Substitutions in a minibinder against a DinB-like protein

The starting design was an 84-residue minibinder that set several strands, a helix and a loop against a mostly helical surface of its target, a DinB-like domain-containing protein from unclassified candidate division Zixibacteria.

Target sequence: MTKKENLMVLLKSNHGAVRKLIDDIDDDESMFCGKDNRNHIRWLTGHLVYNAGNILKVLGVEDTVPKEWLKLFGRESEISDNPNSYPSMSELKSKLYLLYEQIYEMLNEMADSDLDRKIEPFPKWQTTAMDAVLFLCTHEFYHAGQITTIIRILGRERPFG

Starting design: MYIIFRSKDDPGIDLVVSKDPKDPDKYVVVMYAGDDDGKPVLQRRVVMPKDALKYFVKFDNFVPDDDDDKVDELLAKLLAEELE

Predicted starting complex, target first:
Amino acid sequence: MTKKENLMVLLKSNHGAVRKLIDDIDDDESMFCGKDNRNHIRWLTGHLVYNAGNILKVLGVEDTVPKEWLKLFGRESEISDNPNSYPSMSELKSKLYLLYEQIYEMLNEMADSDLDRKIEPFPKWQTTAMDAVLFLCTHEFYHAGQITTIIRILGRERPFG
Amino acid sequence: MYIIFRSKDDPGIDLVVSKDPKDPDKYVVVMYAGDDDGKPVLQRRVVMPKDALKYFVKFDNFVPDDDDDKVDELLAKLLAEELE
């Protein structure tokens, strides 16, 4: 498999799971937090938007995420219990799904060798575009798992468990 | 042959990692979370390139299961090989 094909398979797997998990989650359910150490789905969805924006930046597309959302959903953001602090789930889902499609479009258009380009995605870390996207895919996988855990706590009768 | 990593941030979340029998350059990664009785329930399963595994250890708060000194030694060797 080429580098592009490996990334596309992994990204589609993660994004398919995320779509199934959050498609039916409304604003009220998205704010559920069963334990102090658990993020709620609203923040996790916004964090997935933040992560998708970082993937697009690695692929050469800047400014895909609103500046306020970078503060609300970034790595060092404080998680609020107030639903009025956040965009609606509808807004977050629409943005997330748009960014997913943009990622696929960029990967389809680029040459496989473009993934060998050297970048600095985070301070003090020099790597390739390929490795940066792989790293960001591990974060998507982990956060999808966190969402699954919260959904199971919300109720056993949910379609995806 | 599999390796277990435990989440420090999310108690009860484990990653079970094994080589893909179909592709020597890939790993099967399975995330488990405990149910109400503490029994592990599969949350996610994905096949990943080998190079992705090091990023779970480097940037995520996953640590190897240290139930056995031999397991720790095997994990250290595996992680060293993945970083080269």
């Amino acid at each position: 498999m080429t580098k592009k094909e490996n990334l596309m398979v992994l990204l589609k797997s993660n994004h398919g799971a995320v779509r199934k998990l959050i498609d039916d989650i409304d604003d009220d359910e998205s704010m559920f937090c069963g334990k102090d150490n658990r993020n709620h789905i609203r923040w996790l969805t916004g964090h997935l938007v933040y992560n998708a924006g970082n993937i697009l930046k690695v692929l050469g597309v800047e400014d895909t995420v609103p500046k306020e959302w970078l503060k609300l959903f970034g790595r060092e953001s404080e998680i609020s219990d107030n639903p009025n602090s956040y965009p609606s789930m509808s807004e977050l889902k629409s943005k997330l799904y748009l960014l997913y499609e943009q990622i696929y479009e960029m990967l389809n258009e680029m040459a496989d060798s473009d993934l060998d380009r050297k970048i600095e995605p985070f301070p003090k870390w020099q790597t390739t575009a390929m490795d940066a996207v792989l790293f960001l895919c591990t974060h998507e996988f982990y956060h999808a798992g966190q969402i699954t855990t919260i959904i199971r706590i919300l109720g056993r009768e949910r379609p995806f468990g | 042959m599999y390796i277990i990593f435990r989440s420090k941030d999310d108690p009860g979340i484990d990653l079970v990692v094994s080589k893909d029998p179909k592709d020597p350059d890939k790993y099967v990664v399975v995330m488990y979370a405990g149910d109400d009785d503490g029994k592990p329930v599969l949350q996610r399963r994905v096949v990943m390139p080998k190079d992705a595994l090091k990023y779970f250890v480097k940037f995520d708060n996953f640590v190897p299961d240290d139930d056995d000194d031999k397991v720790d030694e095997l994990l250290a060797k595996l992680l060293a090989e993945e970083l080269e």

From the binder's strands, Met31 lay against target Phe141 and Tyr142, Phe62 against Tyr142, and Val41 against Arg152, while Arg44 touched target Phe141 and hydrogen-bonded to Asn14. The binder helix placed Tyr55, Phe56 and Phe59 over target Trp125, Phe135 and Thr138. Binder Asp10, in a loop, hydrogen-bonded to target Tyr142 and Gln146. All structures and effects on binding were computed, not measured. Each mutant was made from, and compared with, the best design so far, called the template.

P49L replaced a binder loop proline that only grazed target Leu134. Predicted binding was reduced, and the mutant could not be placed reliably on the target. The proline's rigid ring may have helped shape the loop leading into the binder helix.

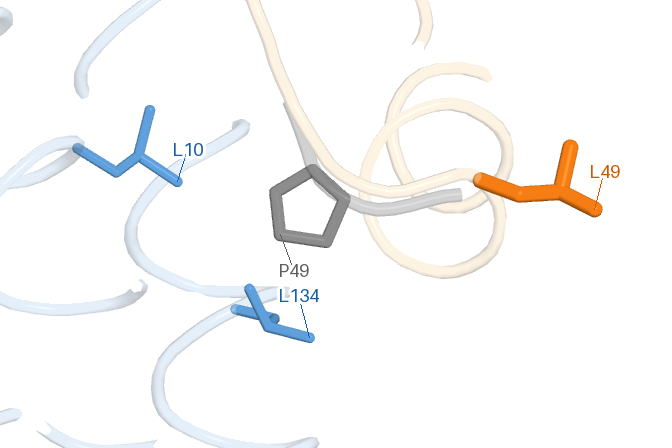
P49L overlaid on the template pose near target Leu10 and Leu134, with the old side chain gray, the new one orange and target residues blue. In every panel, a dashed line is a polar contact in that particular model; some don't hold up in repeat predictions, and the text doesn't count them.

K58E reversed the charge of a binder helix residue that had no stable contact with the target. Predicted binding was greatly improved, and this mutant became the template. Glu58 made no stable contact either, but binder Met48 now reached target Leu10, and binder Ala52 and Tyr55 reached target Leu134. The benefit was probably indirect, perhaps arising from the binder's charge balance or the seating of its helix.

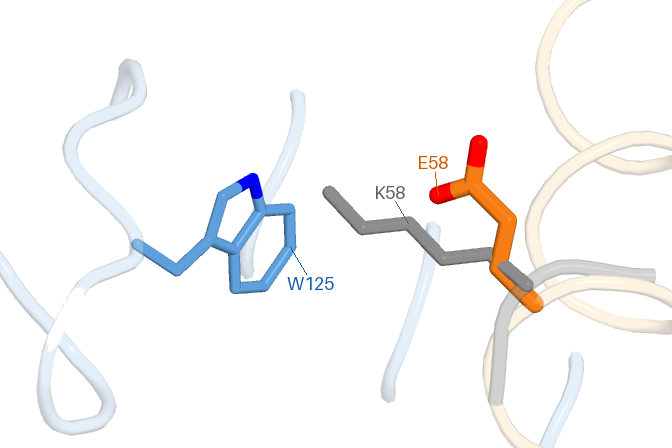
K58E, shown with target Trp125.

In the same helix, F59E put an acid in place of a ring that rested on target Trp125 and Phe135. The substitution reduced predicted binding. Glu59 formed a salt bridge with target Arg75, and the binder shifted, gaining some contacts and losing others. The ion pair apparently did not make up for the lost aromatic packing.

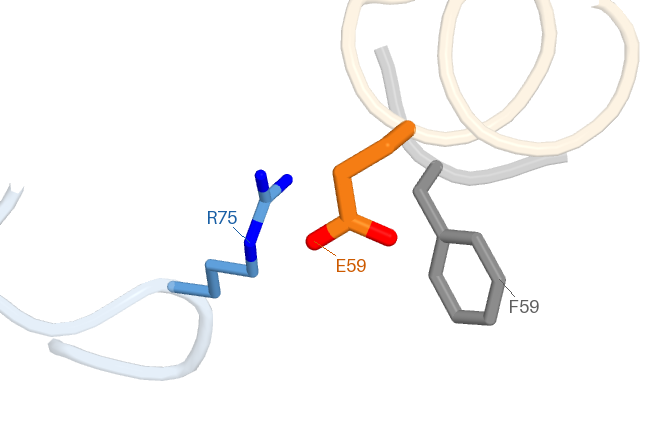
F59E and target Arg75, with the template overlaid on the mutant pose.

D10L removed the binder loop carboxylate that hydrogen-bonded to target Tyr142 and Gln146 and, in this template, formed a salt bridge with target Arg38. Predicted binding was sharply reduced, and no dependable pose emerged. Leucine is close to aspartate in size but can make none of these polar interactions, which likely accounted for the loss.

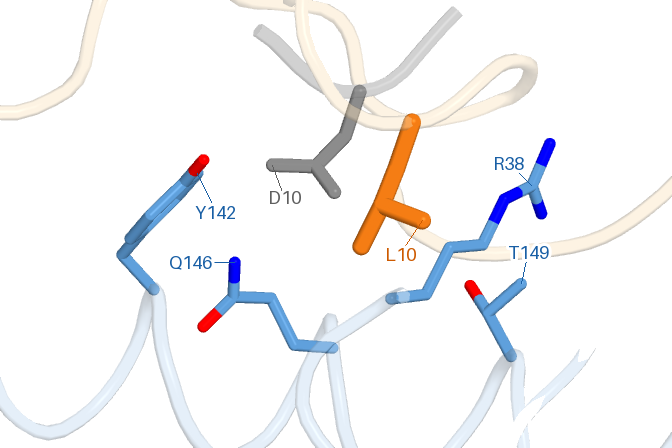
D10L among target Arg38, Tyr142, Gln146 and Thr149.

On the binder's fourth strand, R44S shortened a side chain that hydrogen-bonded to target Asn14 and lay along Ala17 and Phe141. A large reduction in predicted binding followed, with the binder's position left uncertain. Serine was presumably too short to supply either arginine's distant hydrogen bond or the packing of its aliphatic stem.

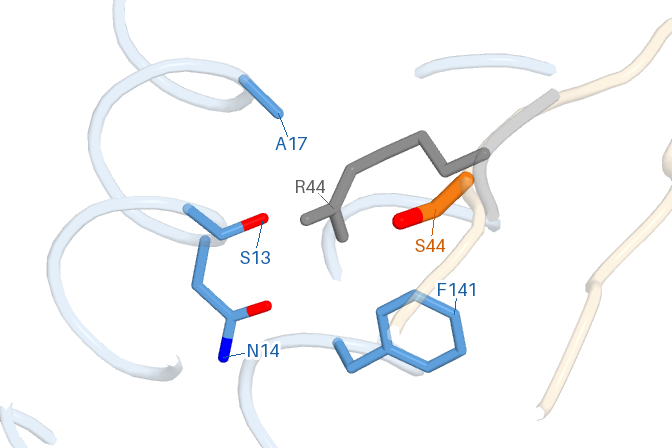
R44S overlaid on the template pose, with target Ser13, Asn14, Ala17 and Phe141.

P11I changed a binder loop proline that lightly brushed target Arg38. Predicted binding was reduced. In a shifted pose, Ile11 lay against target Tyr142 and Gln146, while binder Asp10 lost its hydrogen bonds to both. The new nonpolar contact seemed to come at the expense of more useful polar ones.

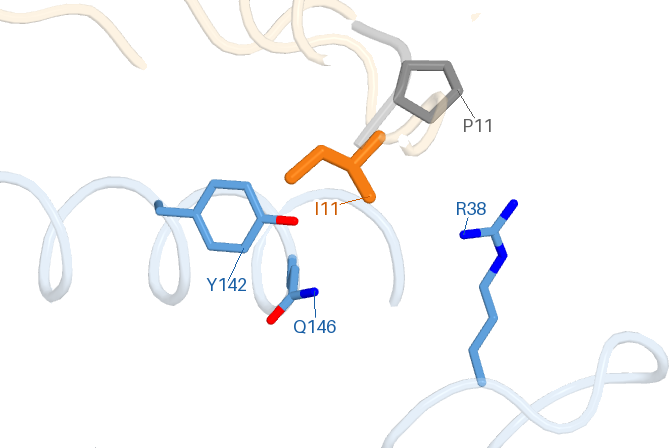
P11I and target Arg38, Tyr142 and Gln146, with the template overlaid on the mutant pose.

F59W enlarged the binder helix ring that touched target Trp125 and Phe135. Predicted binding was greatly reduced, and the modelled complex was too uncertain to assign contacts. Taken with F59E, this suggested that the site suited a nonpolar ring of phenylalanine's size and could not easily accept an indole.

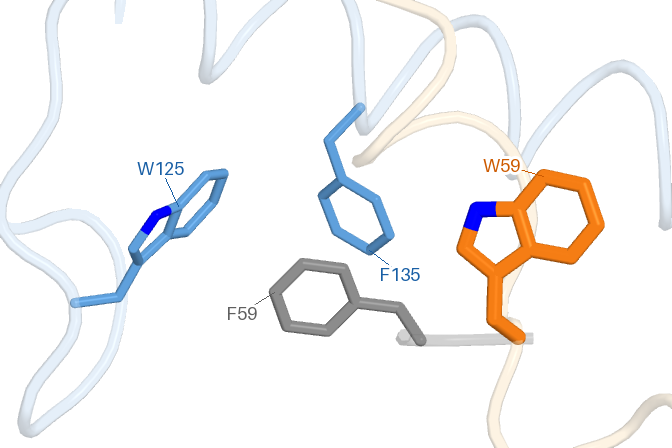
F59W overlaid on the template pose, with target Trp125 and Phe135.

D36E lengthened an acidic binder loop residue in marginal contact with target Arg152. This reduced predicted binding. Glu36 engaged the arginine no more closely, and the pose moved, separating binder Lys26, Val29 and Gln43 from target Asn6, Phe141 and Thr148, respectively, as other contacts formed. The local contacts did not explain the result.

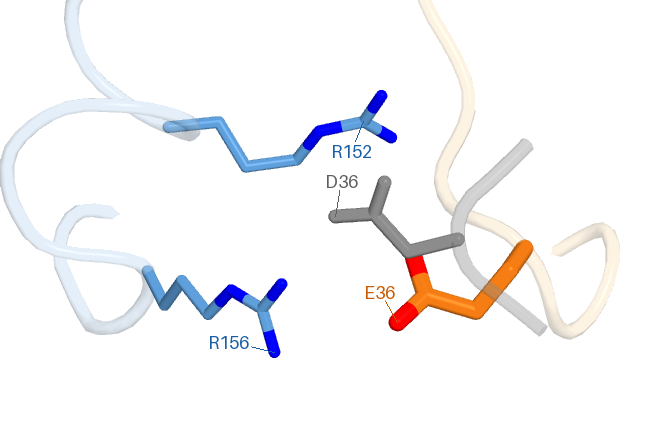
D36E, shown with target Arg152 and Arg156.

On the binder's third strand, A33P replaced an alanine that just reached target Thr149. Predicted binding was reduced for this mutant. Pro33 had no lasting target contact, and the binder again shifted. Proline lacks a backbone amide hydrogen and may have distorted the strand.

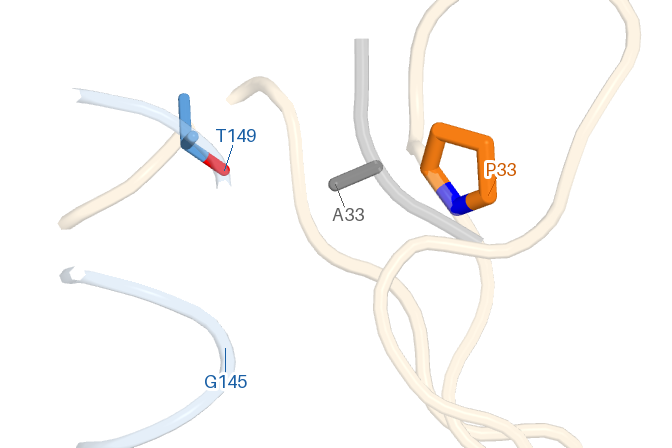
A33P, shown with target Gly145 and Thr149.

A33V/Y55M changed the same alanine together with the binder helix tyrosine that lay on target Trp125, Leu134 and Phe135. The pair improved predicted binding and was carried forward in the template. Val33 met target Gly145 and Thr148, while Met55 retained Trp125 and Phe135. The pose shifted, bringing binder Ser7 into a hydrogen bond with target Tyr142 and binder Ile13 onto Tyr142 and Gly145, although similar rearrangements had accompanied poorer mutants. Valine suits a strand and may have filled space over the target glycine, but neither substitution was tested alone, so neither could be credited.

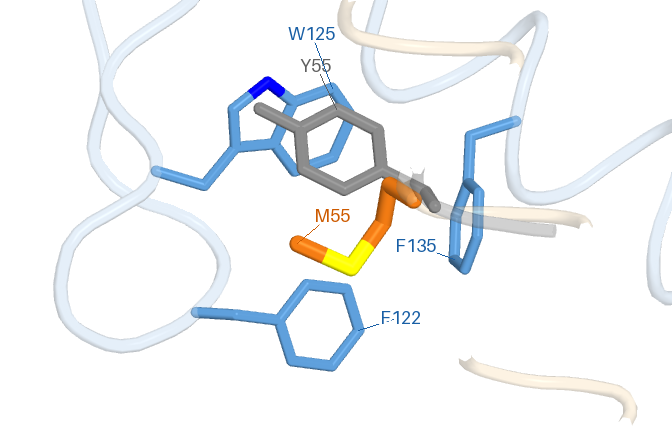
Y55M from the double mutant and target Phe122, Trp125 and Phe135, with the earlier binder overlaid on the mutant pose.

L42V trimmed a leucine on the binder's fourth strand that now touched target Phe141. Predicted binding was strongly reduced. Val42 still touched Phe141, so the contacts offered no clear explanation, though the shorter side chain may have filled the space less completely.

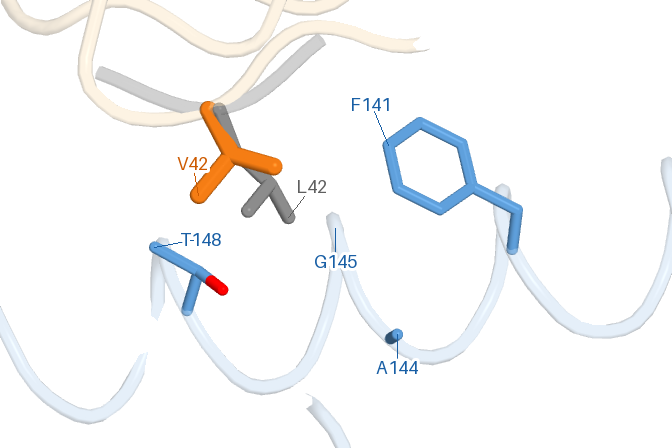
L42V, shown with target Phe141, Ala144, Gly145 and Thr148.

On the binder's first strand, S7M replaced the serine that hydrogen-bonded to target Tyr142. The result was a large reduction in predicted binding. Met7 lay against the tyrosine without a hydrogen bond, and binder Asp60 lost contact with target His139, although the backbone of binder Gly34 gained a hydrogen bond to target Arg152. Methionine may have been too bulky for the crowded surroundings of Tyr142.

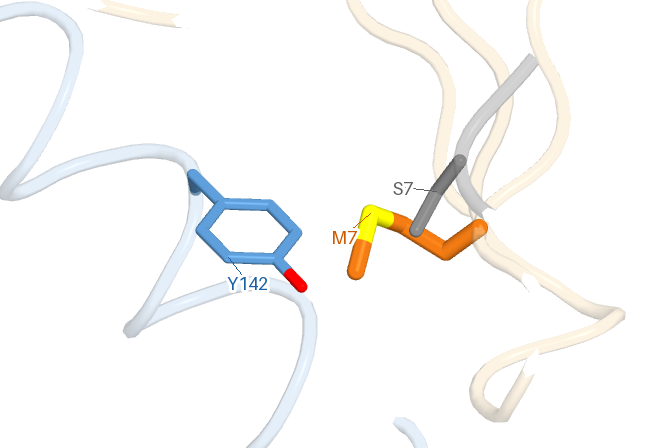
S7M beside target Tyr142.

D9L made a binder loop residue nonpolar where it had only skimmed target Arg38 and Tyr142. Predicted binding was reduced. Leu9 kept just a glancing contact with the tyrosine, so the substitution probably exposed a hydrophobic group while removing a negative charge near the arginine.

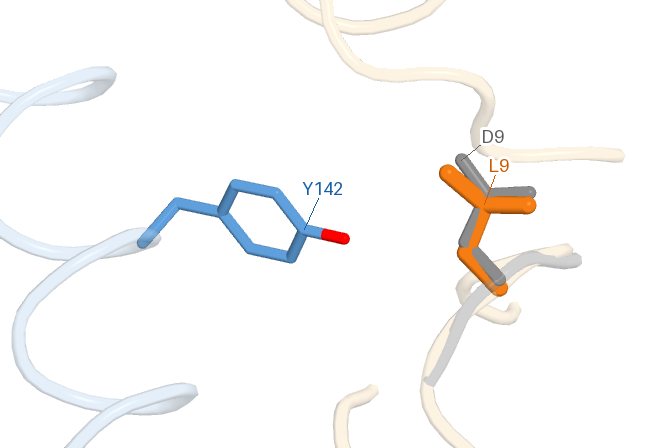
D9L, shown with target Tyr142.

R44Y/F62M altered the binder's fourth and fifth strands. Arg44 had touched target Leu10, Ser13 and Phe141 and hydrogen-bonded to Ser13 and Asn14, while binder Phe62 had rested on target Tyr142. Together the substitutions greatly reduced predicted binding and left no trustworthy pose. Loss of the arginine's hydrogen bonds would be consistent with R44S, but the effects of the two changes could not be separated.

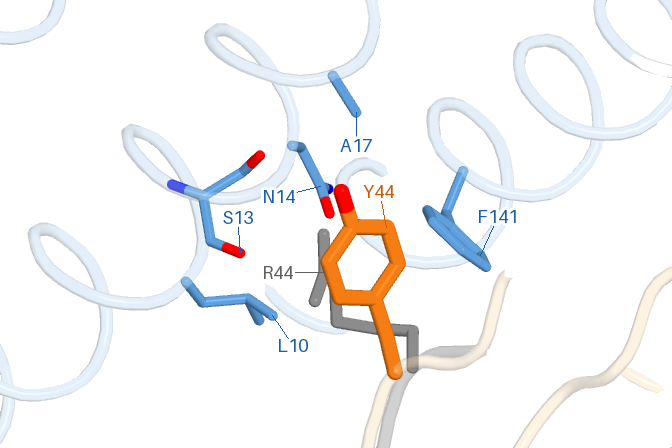
R44Y from the double mutant overlaid on the template pose, with target Leu10, Ser13, Asn14, Ala17 and Phe141.

S7D introduced a charge at the binder serine whose hydrogen-bond partner was target Tyr142. Predicted binding was sharply reduced. Asp7 kept that bond and lay against the tyrosine, but binder Asp10 lost its hydrogen bonds to target Tyr142 and Gln146. The two carboxylates may have repelled each other or competed for the tyrosine. With S7M, this pointed to a preference for a small, neutral residue here.

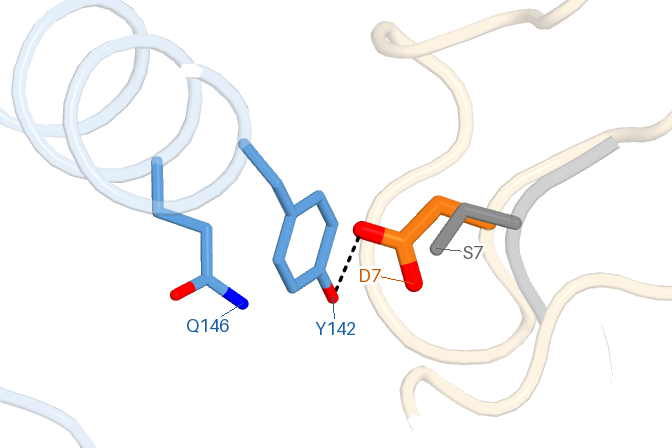
S7D, shown with target Tyr142 and Gln146.

On the binder's second strand, I13Q exchanged an isoleucine covering target Tyr142, Gly145 and Gln146 for a polar amide. Predicted binding was greatly reduced, and the binder found no well-defined position. Glutamine likely fitted poorly where a branched, nonpolar side chain had lain against the target helix.

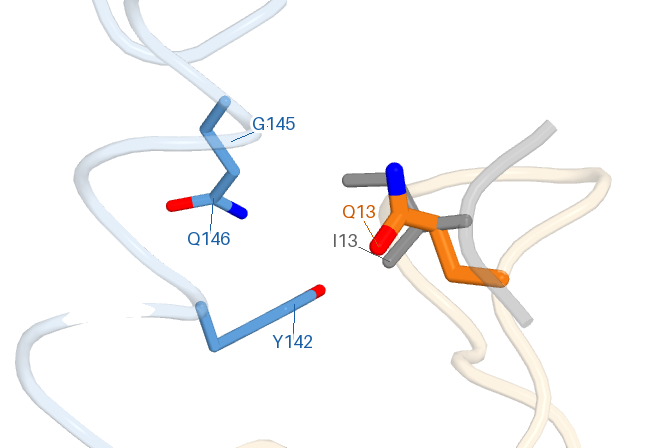
I13Q overlaid on the template pose, with target Tyr142, Gly145 and Gln146.

L42M placed a longer, unbranched side chain at the binder strand position where leucine touched target Phe141. Predicted binding was improved, and the mutant became the template. Met42 kept Phe141 and extended over target Ala144, Gly145 and Thr148. Elsewhere, binder Asp35 gained a salt bridge with target Arg152, and binder Ser7 lost its hydrogen bond to target Tyr142, suggesting that this bond was dispensable. The ranking of methionine above leucine above valine implied that reach mattered at this position.

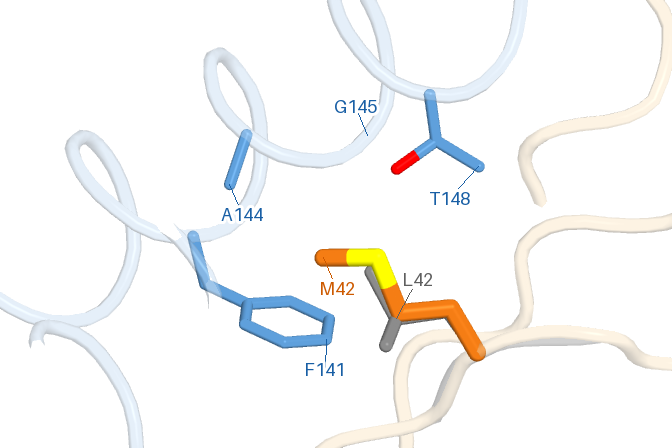
L42M, shown with target Phe141, Ala144, Gly145 and Thr148.

The best design overall was A33V/L42M/Y55M/K58E. Its predicted binding was greatly improved over the start, and its interface was modelled with confidence.

Final design: MYIIFRSKDDPGIDLVVSKDPKDPDKYVVVMYVGDDDGKPVMQRRVVMPKDALKMFVEFDNFVPDDDDDKVDELLAKLLAEELE

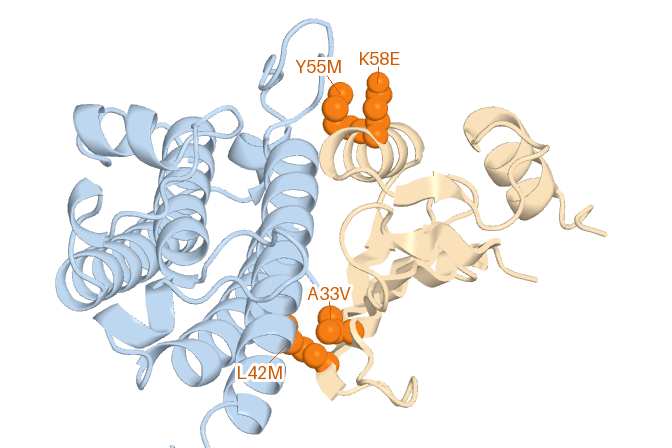
The final complex, with the target pale blue, the binder pale orange and side chains that differ from the start as orange spheres.

The predictions favored a binder that covered the target helix from Phe141 to Thr148 with nonpolar strand residues: Ile13, Met31, Val33, Phe62 and a long, flexible Met42. On the binder helix, Met55, Phe56 and Phe59 covered the aromatic patch around target Trp125, Phe135 and His139, with phenylalanine preferred at position 59 and glutamate preferred to lysine at the noncontacting position 58. Val33 and Met55 were supported only as a pair. The favored polar anchors were binder Asp10, facing target Tyr142 and Gln146, and binder Arg44, reaching target Ser13 and Asn14. Binder Asp35 and Asp36 also paired with target Arg152 and Arg156 in the final model.

Within the binder, the predictions disfavored replacing either polar anchor, making position 13 polar, shortening position 42, and adding bulk or negative charge at positions 7 and 59. They also weighed against proline at strand position 33 and against the changes tried at Asp9, Pro11, Asp36 and Pro49, even though these loop residues had made little contact with the target when substituted.